Client: What is the target, and where does the binder sit on it?

Consultant: The target is FliT, a flagellar protein from Pseudomonadota. The site is a helical surface with a hydrophobic patch bordered by arginines.

Client: Here is the target sequence: MLDNAIQEAARLASSLRSIDQSASHSAEAVRDTLQSWPDDNALLACAATLEAISDSLPAGTLAGLVRIRLARLQGIVNALIDTDTMPPAA

And here is the starting design, a 90-residue minibinder: SPAKEELIKNLTELIAYLEKLLAAPEVVIDEEDAQRIYNGTKSFDPQAAEVFLSLYEDMKDEDDASYYFRDIAESVLAEAKNAKAKAEAQ

A model of the two together, with the target as the first chain:
Amino acid sequence: MLDNAIQEAARLASSLRSIDQSASHSAEAVRDTLQSWPDDNALLACAATLEAISDSLPAGTLAGLVRIRLARLQGIVNALIDTDTMPPAA
Amino acid sequence: SPAKEELIKNLTELIAYLEKLLAAPEVVIDEEDAQRIYNGTKSFDPQAAEVFLSLYEDMKDEDDASYYFRDIAESVLAEAKNAKAKAEAQ
Repeated sequence: MLDNAIQEAARLASSLRSIDQSASHSAEAVRDTLQSWPDDNALLACAATLEAISDSLPAGTLAGLVRIRLARLQGIVNALIDTDTMPPAA
Repeated sequence: SPAKEELIKNLTELIAYLEKLLAAPEVVIDEEDAQRIYNGTKSFDPQAAEVFLSLYEDMKDEDDASYYFRDIAESVLAEAKNAKAKAEAQ
């Protein structure tokens, strides 16, 4: 799951490079965070960054297709959050 | 203009093709479908065509590819219709 998120973040950054270089750099920051064994707060920050990218994308075919990739990554990150935020039995 | 008329023809053909794919209960995009969609999309948005192909290549072997093929086809269809309407209005 985490390896899939890292890969999707890299693919998202590549897809964004021709649309919005600032958004592409944000996706690279998400990839770097995911590679660094993120804790719950880091995962939540990744999710917030992906929402900001989604909000910044223009209209049109290219952005619509990138949103499909973005939604896939958002789903994986949200699943990681759900797994990591379950309280331990203690 | 002859360029505008050719664009409208290409968009009409792409729209018909995507509507055929979307008529099925499950959208399946094989290599022939992907090539046809790529070529049609390139006629009005070359950068989107490259992102489509990248998405397809990344997703085609994934367990969850079928969740996104319908969304991909619908996104391209919506934008092809918008591009056709704009061309016809000029």

How do they fit together?

Consultant: All structures and binding outcomes here are computed, not measured. The binder's third and fourth helices cover the target's Thr61, Leu62, Leu65 and Ile68, while acidic binder residues pair with the target's Arg11, Arg69 and Arg72. Each mutant is compared with the reference, meaning the best design so far.

Client: Say we put Q47K and M59Y into the binder. Gain, loss, or no real change in binding?

Consultant: A large predicted gain, and this mutant becomes the reference. Both positions lie in the binder's third helix. Lys47 rests against the target's Leu62, as the glutamine does. Where Met59 only grazes the target's Ile68 and Arg72, Tyr59 lies against Arg72 and hydrogen-bonds to the target's Glu8. The tyrosine is the more visible change, but this mutant cannot separate the two mutations.

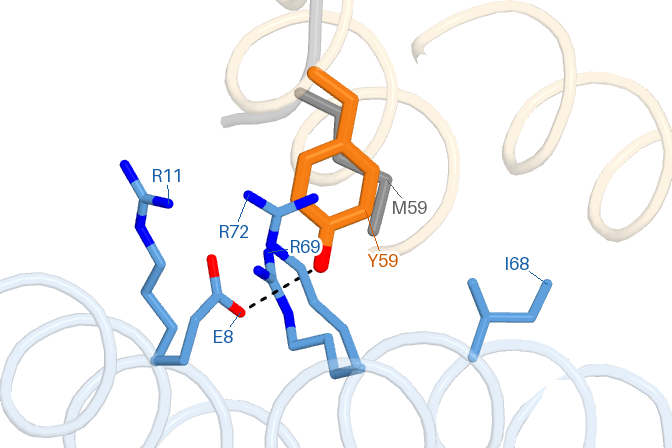
M59Y, with the old side chain in gray, the new one in orange, and target residues including Glu8 and Arg72 in blue. Throughout, dashed lines are the polar contacts of just the one model drawn; the text goes by what most predictions agree on, which may be fewer bonds.

Client: Describe the binding consequence of D45T.

Consultant: Decline, as predicted. In a binder loop, Asp45 only brushes the target's Thr61 and Leu62. Threonine settles against Thr61, but the binder's neighboring Phe44 loses its own contact with that residue. This trade does not clearly explain the result.

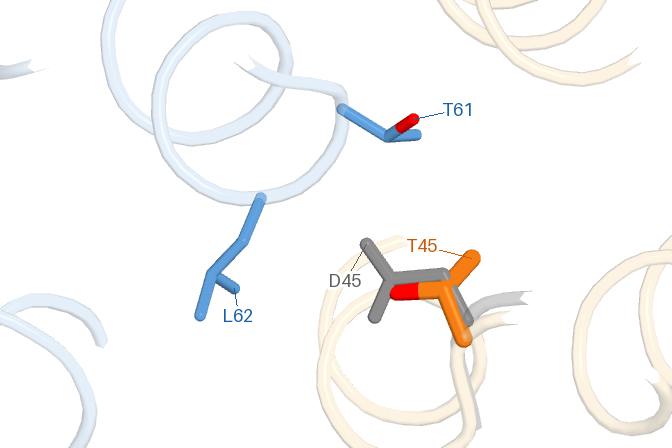
D45T beside the target's Thr61 and Leu62.

Client: Can the mutant with F44H and Y59Q out-bind the reference?

Consultant: No, it is predicted to fall far short. His44, in the binder's second helix, loses the phenylalanine's contact with the target's Thr61. Gln59 hydrogen-bonds to the target's Arg72, but gives up the ring packing there and the bond to Glu8. Either mutation could contribute.

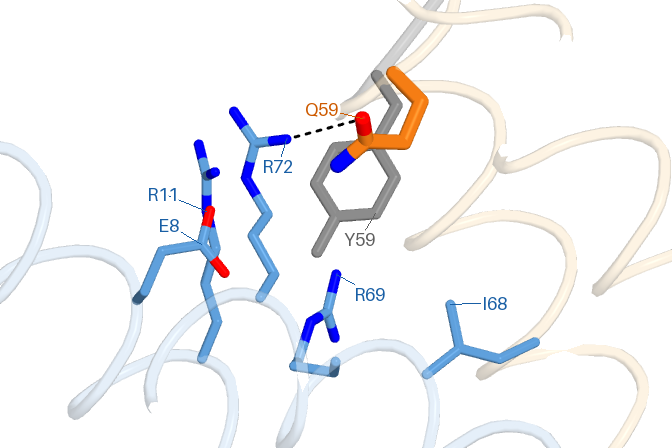
Y59Q among the target's Glu8, Arg69 and Arg72.

Client: Choose one label for L55D: beneficial, detrimental, or neutral.

Consultant: Detrimental, by prediction. Leu55, in the binder's third helix, nestles against the target's Leu65 and Arg69. Aspartate exchanges that packing for a salt bridge to Arg69, and the binder's Tyr59 also picks up contact with that arginine. The likely lesson is that a new charge pair does not repay the loss of hydrophobic cover here.

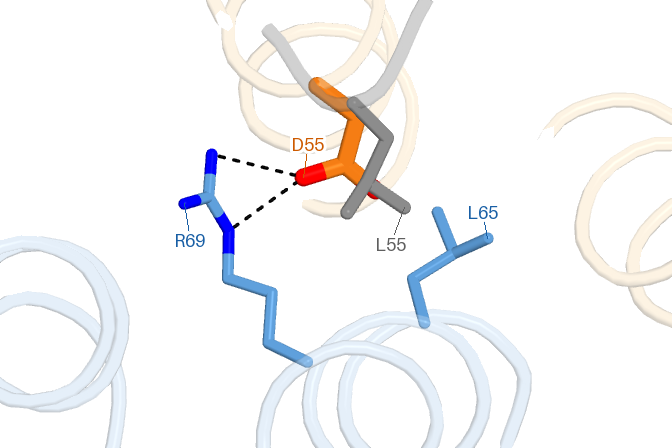
L55D facing the target's Leu65 and Arg69.

Client: Frankly, is Y59F bad news for binding?

Consultant: Yes, predicted binding suffers badly. Phenylalanine still lies against the target's Arg72, but without a hydroxyl it cannot hydrogen-bond to Glu8. The binder's Phe44 also loses touch with the target's Thr61. Since only the hydroxyl is removed, its bond to Glu8 appears to be much of the tyrosine's value.

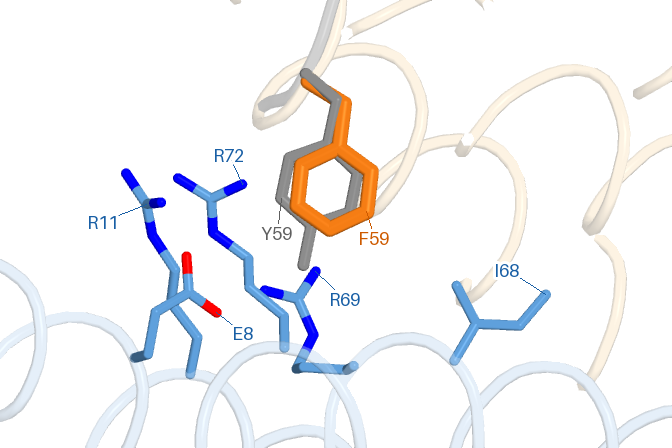
Y59F near the target's Glu8 and Arg72.

Client: Do D58I and I72M together weaken or strengthen the binder's grip?

Consultant: They weaken the modelled grip greatly. In the reference, Asp58 on the third helix forms salt bridges with the target's Arg11 and Arg69, and Ile72 on the fourth meets the target's Leu65 and Ile68. The mutant cannot be placed reliably, so its contacts are unknown. Isoleucine cannot form salt bridges, a plausible cost, though the methionine may share the blame.

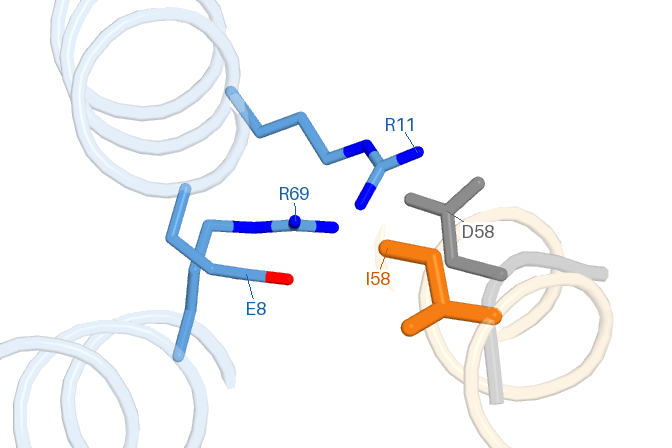
D58I with the target's Glu8, Arg11 and Arg69.

Client: Say we introduce F44W and D58L. Gain, loss, or no real change?

Consultant: A large predicted loss, again with no trustworthy bound arrangement. Tryptophan adds bulk where the binder's Phe44 meets the target's Thr61, and leucine removes the charge that pairs with the target's Arg11 and Arg69. Two mutants with a hydrophobic residue at binder position 58 now fare poorly, although neither isolates it.

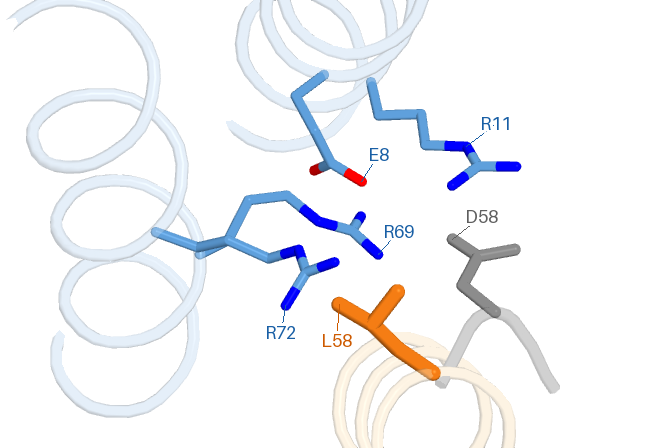
D58L with the target's Glu8, Arg11, Arg69 and Arg72.

Client: What is the binding consequence of F44T?

Consultant: None to speak of in the prediction, so the reference stays. Threonine makes no lasting contact with the target, whereas phenylalanine touches its Thr61. That contact therefore looks dispensable, and its loss is an unlikely explanation for the D45T and Y59F results.

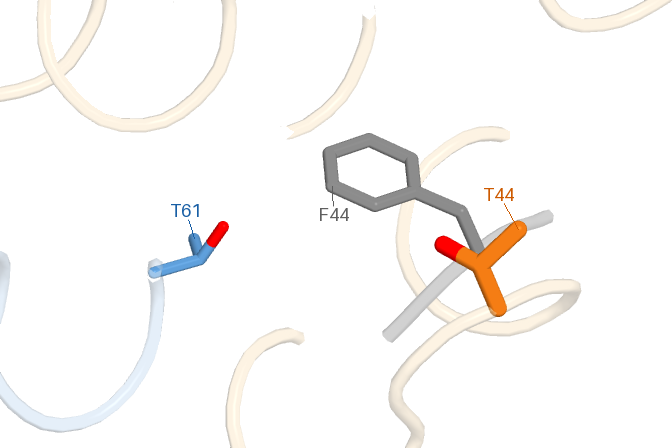
F44T beside the target's Thr61.

Client: Can D58P out-bind the reference?

Consultant: No, its predicted binding falls far short. Proline still touches the target's Arg11, but both salt bridges vanish. New contacts, from the binder's Lys47 to the target's Ser18 and from the binder's Ser54 backbone to the target's Arg69, do not compensate. The missing charge probably matters, and proline may also distort the helix because it lacks a backbone hydrogen-bond donor.

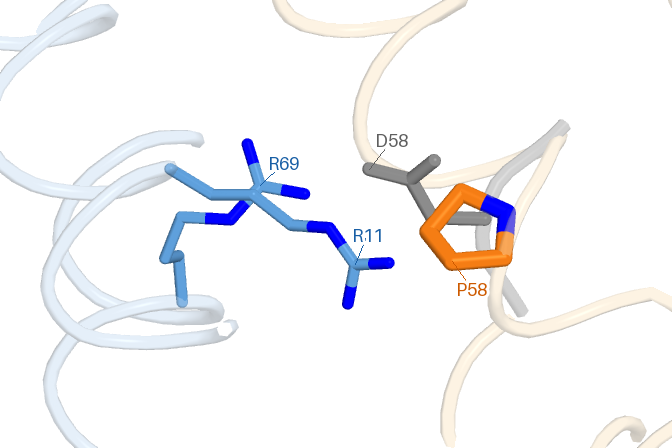
D58P facing the target's Arg11 and Arg69.

Client: Choose one label for Y68E with E79Y: beneficial, detrimental, or neutral.

Consultant: Detrimental to predicted binding. Both sit in the binder's fourth helix. Tyr68 packs against and hydrogen-bonds to the target's Arg72, while Glu68 offers a salt bridge instead. Tyr79 keeps the glutamate's contacts with the target's Gly60 and Thr61 and adds a hydrogen bond to the Gly60 backbone. Losing the ring against Arg72 may outweigh these additions, but the two effects are entangled.

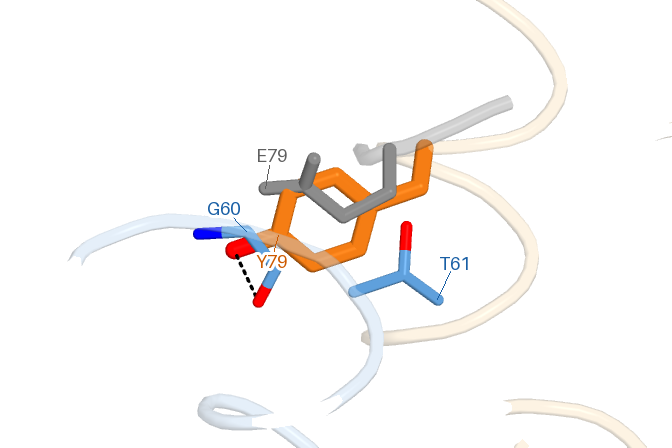
E79Y next to the target's Gly60 and Thr61.

Client: Is E62L bad news for binding?

Consultant: No, good news: predicted binding rises sharply, and this mutant becomes the reference. The binder's loop residue Glu62 forms a salt bridge with the target's Arg72, which the leucine hardly reaches. The contacts do not explain the gain, but they do show that a salt bridge in a model is not always worth keeping.

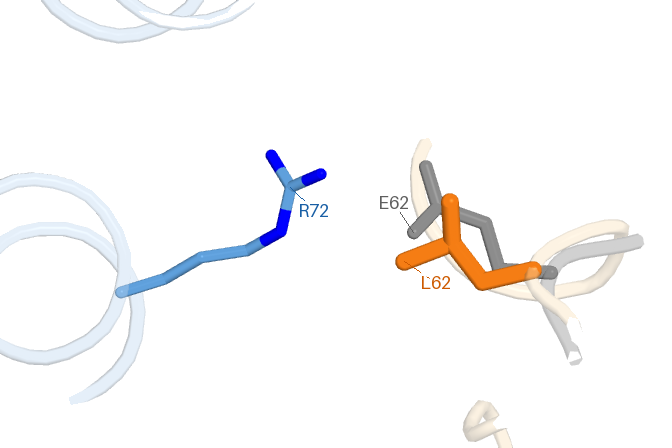
E62L near the target's Arg72.

Client: Do A48V and E79P weaken or strengthen the grip?

Consultant: They are expected to weaken it. Val48, in the binder's third helix, touches the target's Thr61 and Leu62 just as alanine does. Pro79 keeps contact with the target's Thr61 but not Gly60. Elsewhere, the binder's Ser75 gains contact with the target's Leu65, while the binder's Val76 loses it and Phe44 leaves Thr61. Either the extra bulk or a proline in the fourth helix could be shifting the fit.

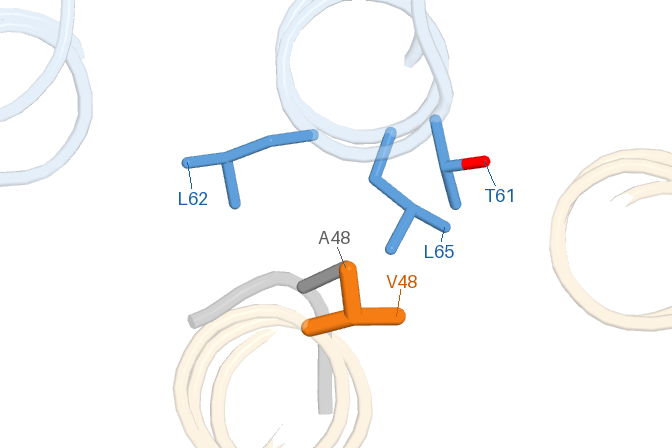
A48V facing the target's Thr61, Leu62 and Leu65.

Client: Say we build in Y59R and S75E. Gain, loss, or no real change?

Consultant: A large computed loss. Arg59 replaces the tyrosine's hydrogen bond and packing with a salt bridge to the target's Glu8, but it also brings positive charge close to the target's Arg11, Arg69 and Arg72. On the binder's fourth helix, Glu75 presses against the target's Gly64, Leu65 and Ile68, which serine only skims. Charge repulsion and a carboxylate on a nonpolar surface are both plausible costs.

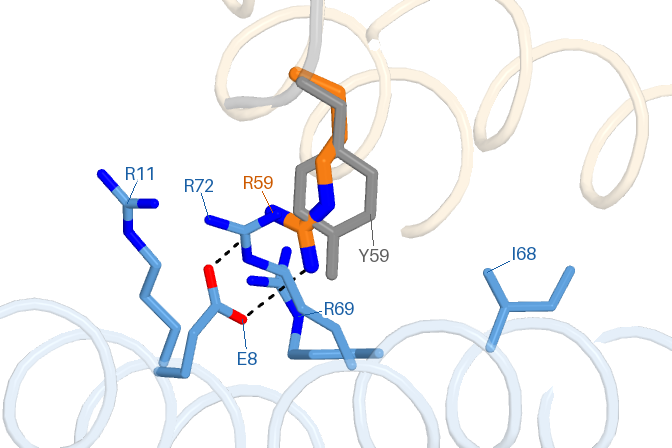
Y59R among the target's Glu8, Arg11, Arg69 and Arg72.

Client: Sum up the binding consequence of L55Y.

Consultant: Decline, and a steep one in the prediction. Leucine fits against the target's Leu65 and Arg69, whereas the tyrosine mutant has no dependable placement from which to read contacts. Taken with L55D, this suggests that the position suits a nonpolar side chain of moderate size.

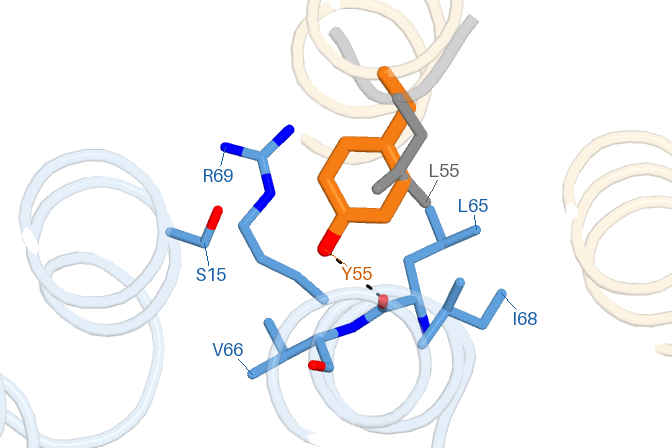
L55Y with the target's Ser15, Leu65, Val66 and Arg69.

Client: Can the mutant with D58E and E79I out-bind the reference?

Consultant: No, it is predicted to fall far behind. Glu58 keeps both salt bridges to the target's Arg11 and Arg69. Ile79 retains the target's Thr61 and trades Gly60 for Leu65, which the binder's Ser75 also meets. However, the binder's Ala48 comes away from the target's Thr61 and Leu62, and Phe44 from Thr61. The longer acid or the branched isoleucine may nudge the binder out of position. Preserving the charge pairs is evidently no guarantee.

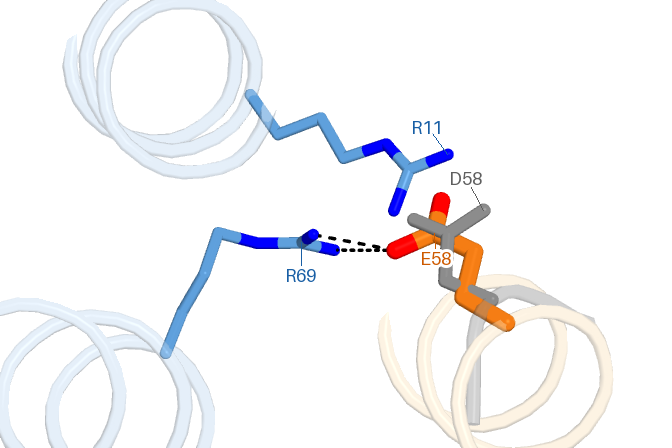
D58E facing the target's Arg11 and Arg69.

Client: Choose one label for S75V with E79G: beneficial, detrimental, or neutral.

Consultant: Beneficial, by prediction, and this mutant becomes the reference. Where Ser75 only skims the surface, Val75 sits against the target's Thr61, Gly64 and Leu65. Gly79 gives up the glutamate's packing against the target's Gly60 and Thr61, leaving a faint touch on the latter. A small hydrophobic side chain plausibly suits the space over Gly64, but neither mutation is tested alone.

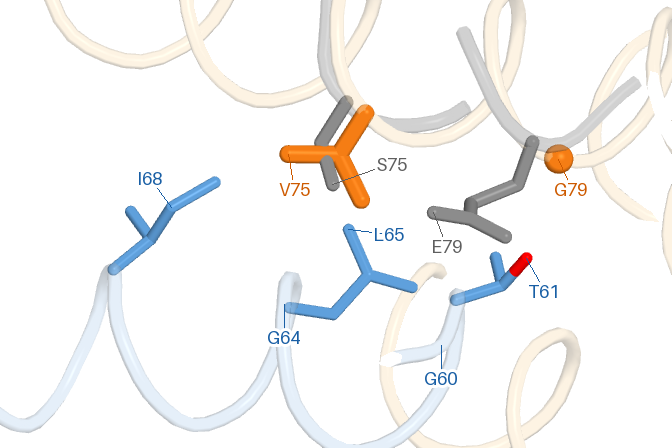
S75V and E79G with the target's Gly60, Thr61, Gly64, Leu65 and Ile68.

Client: Which design ranks best overall?

Consultant: The one carrying Q47K, M59Y, E62L, S75V and E79G. Its predicted binding is far better than the starting design's, and its interface is modelled with confidence. Its sequence is: SPAKEELIKNLTELIAYLEKLLAAPEVVIDEEDAQRIYNGTKSFDPKAAEVFLSLYEDYKDLDDASYYFRDIAEVVLAGAKNAKAKAEAQ

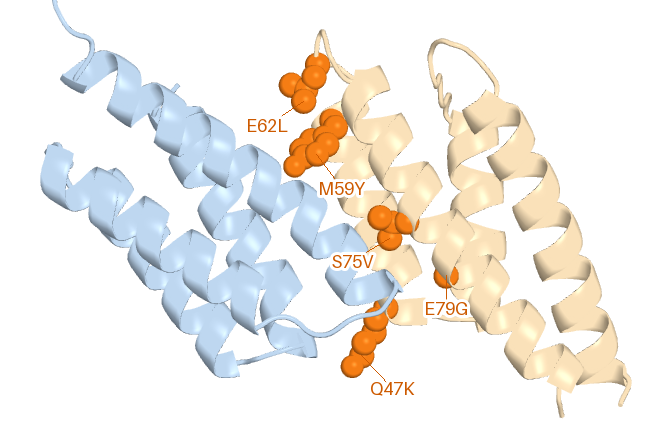
The whole final complex, with the target in pale blue, the binder in pale orange, and side chains that differ from the start as orange spheres.

Client: What does this target want from a binder?

Consultant: The predictions favor three anchors on the binder's third helix. Position 55 does best with leucine against the target's Leu65 and Arg69. Position 58 suits a short acid, aspartate, pairing with the target's Arg11 and Arg69. Position 59 suits tyrosine, with its ring on the target's Arg72 and its hydroxyl reaching Glu8.

Around them, the favored design covers the target's patch from Thr61 to Ile68 with compact nonpolar side chains, the binder's Ala48, Val51, Ile72, Val75 and Val76, and keeps the binder's Tyr68 against the target's Arg72. Leucine is preferred to glutamate at binder position 62, while position 44 tolerates threonine.

The predictions argue against aspartate or tyrosine at binder position 55, losing the aspartate at 58, and removing the hydroxyl at 59. With less certainty, because other changes are mixed in, they also discourage prolines in the contacting helices, positive charge beside the target's arginines, and an acid over its hydrophobic patch.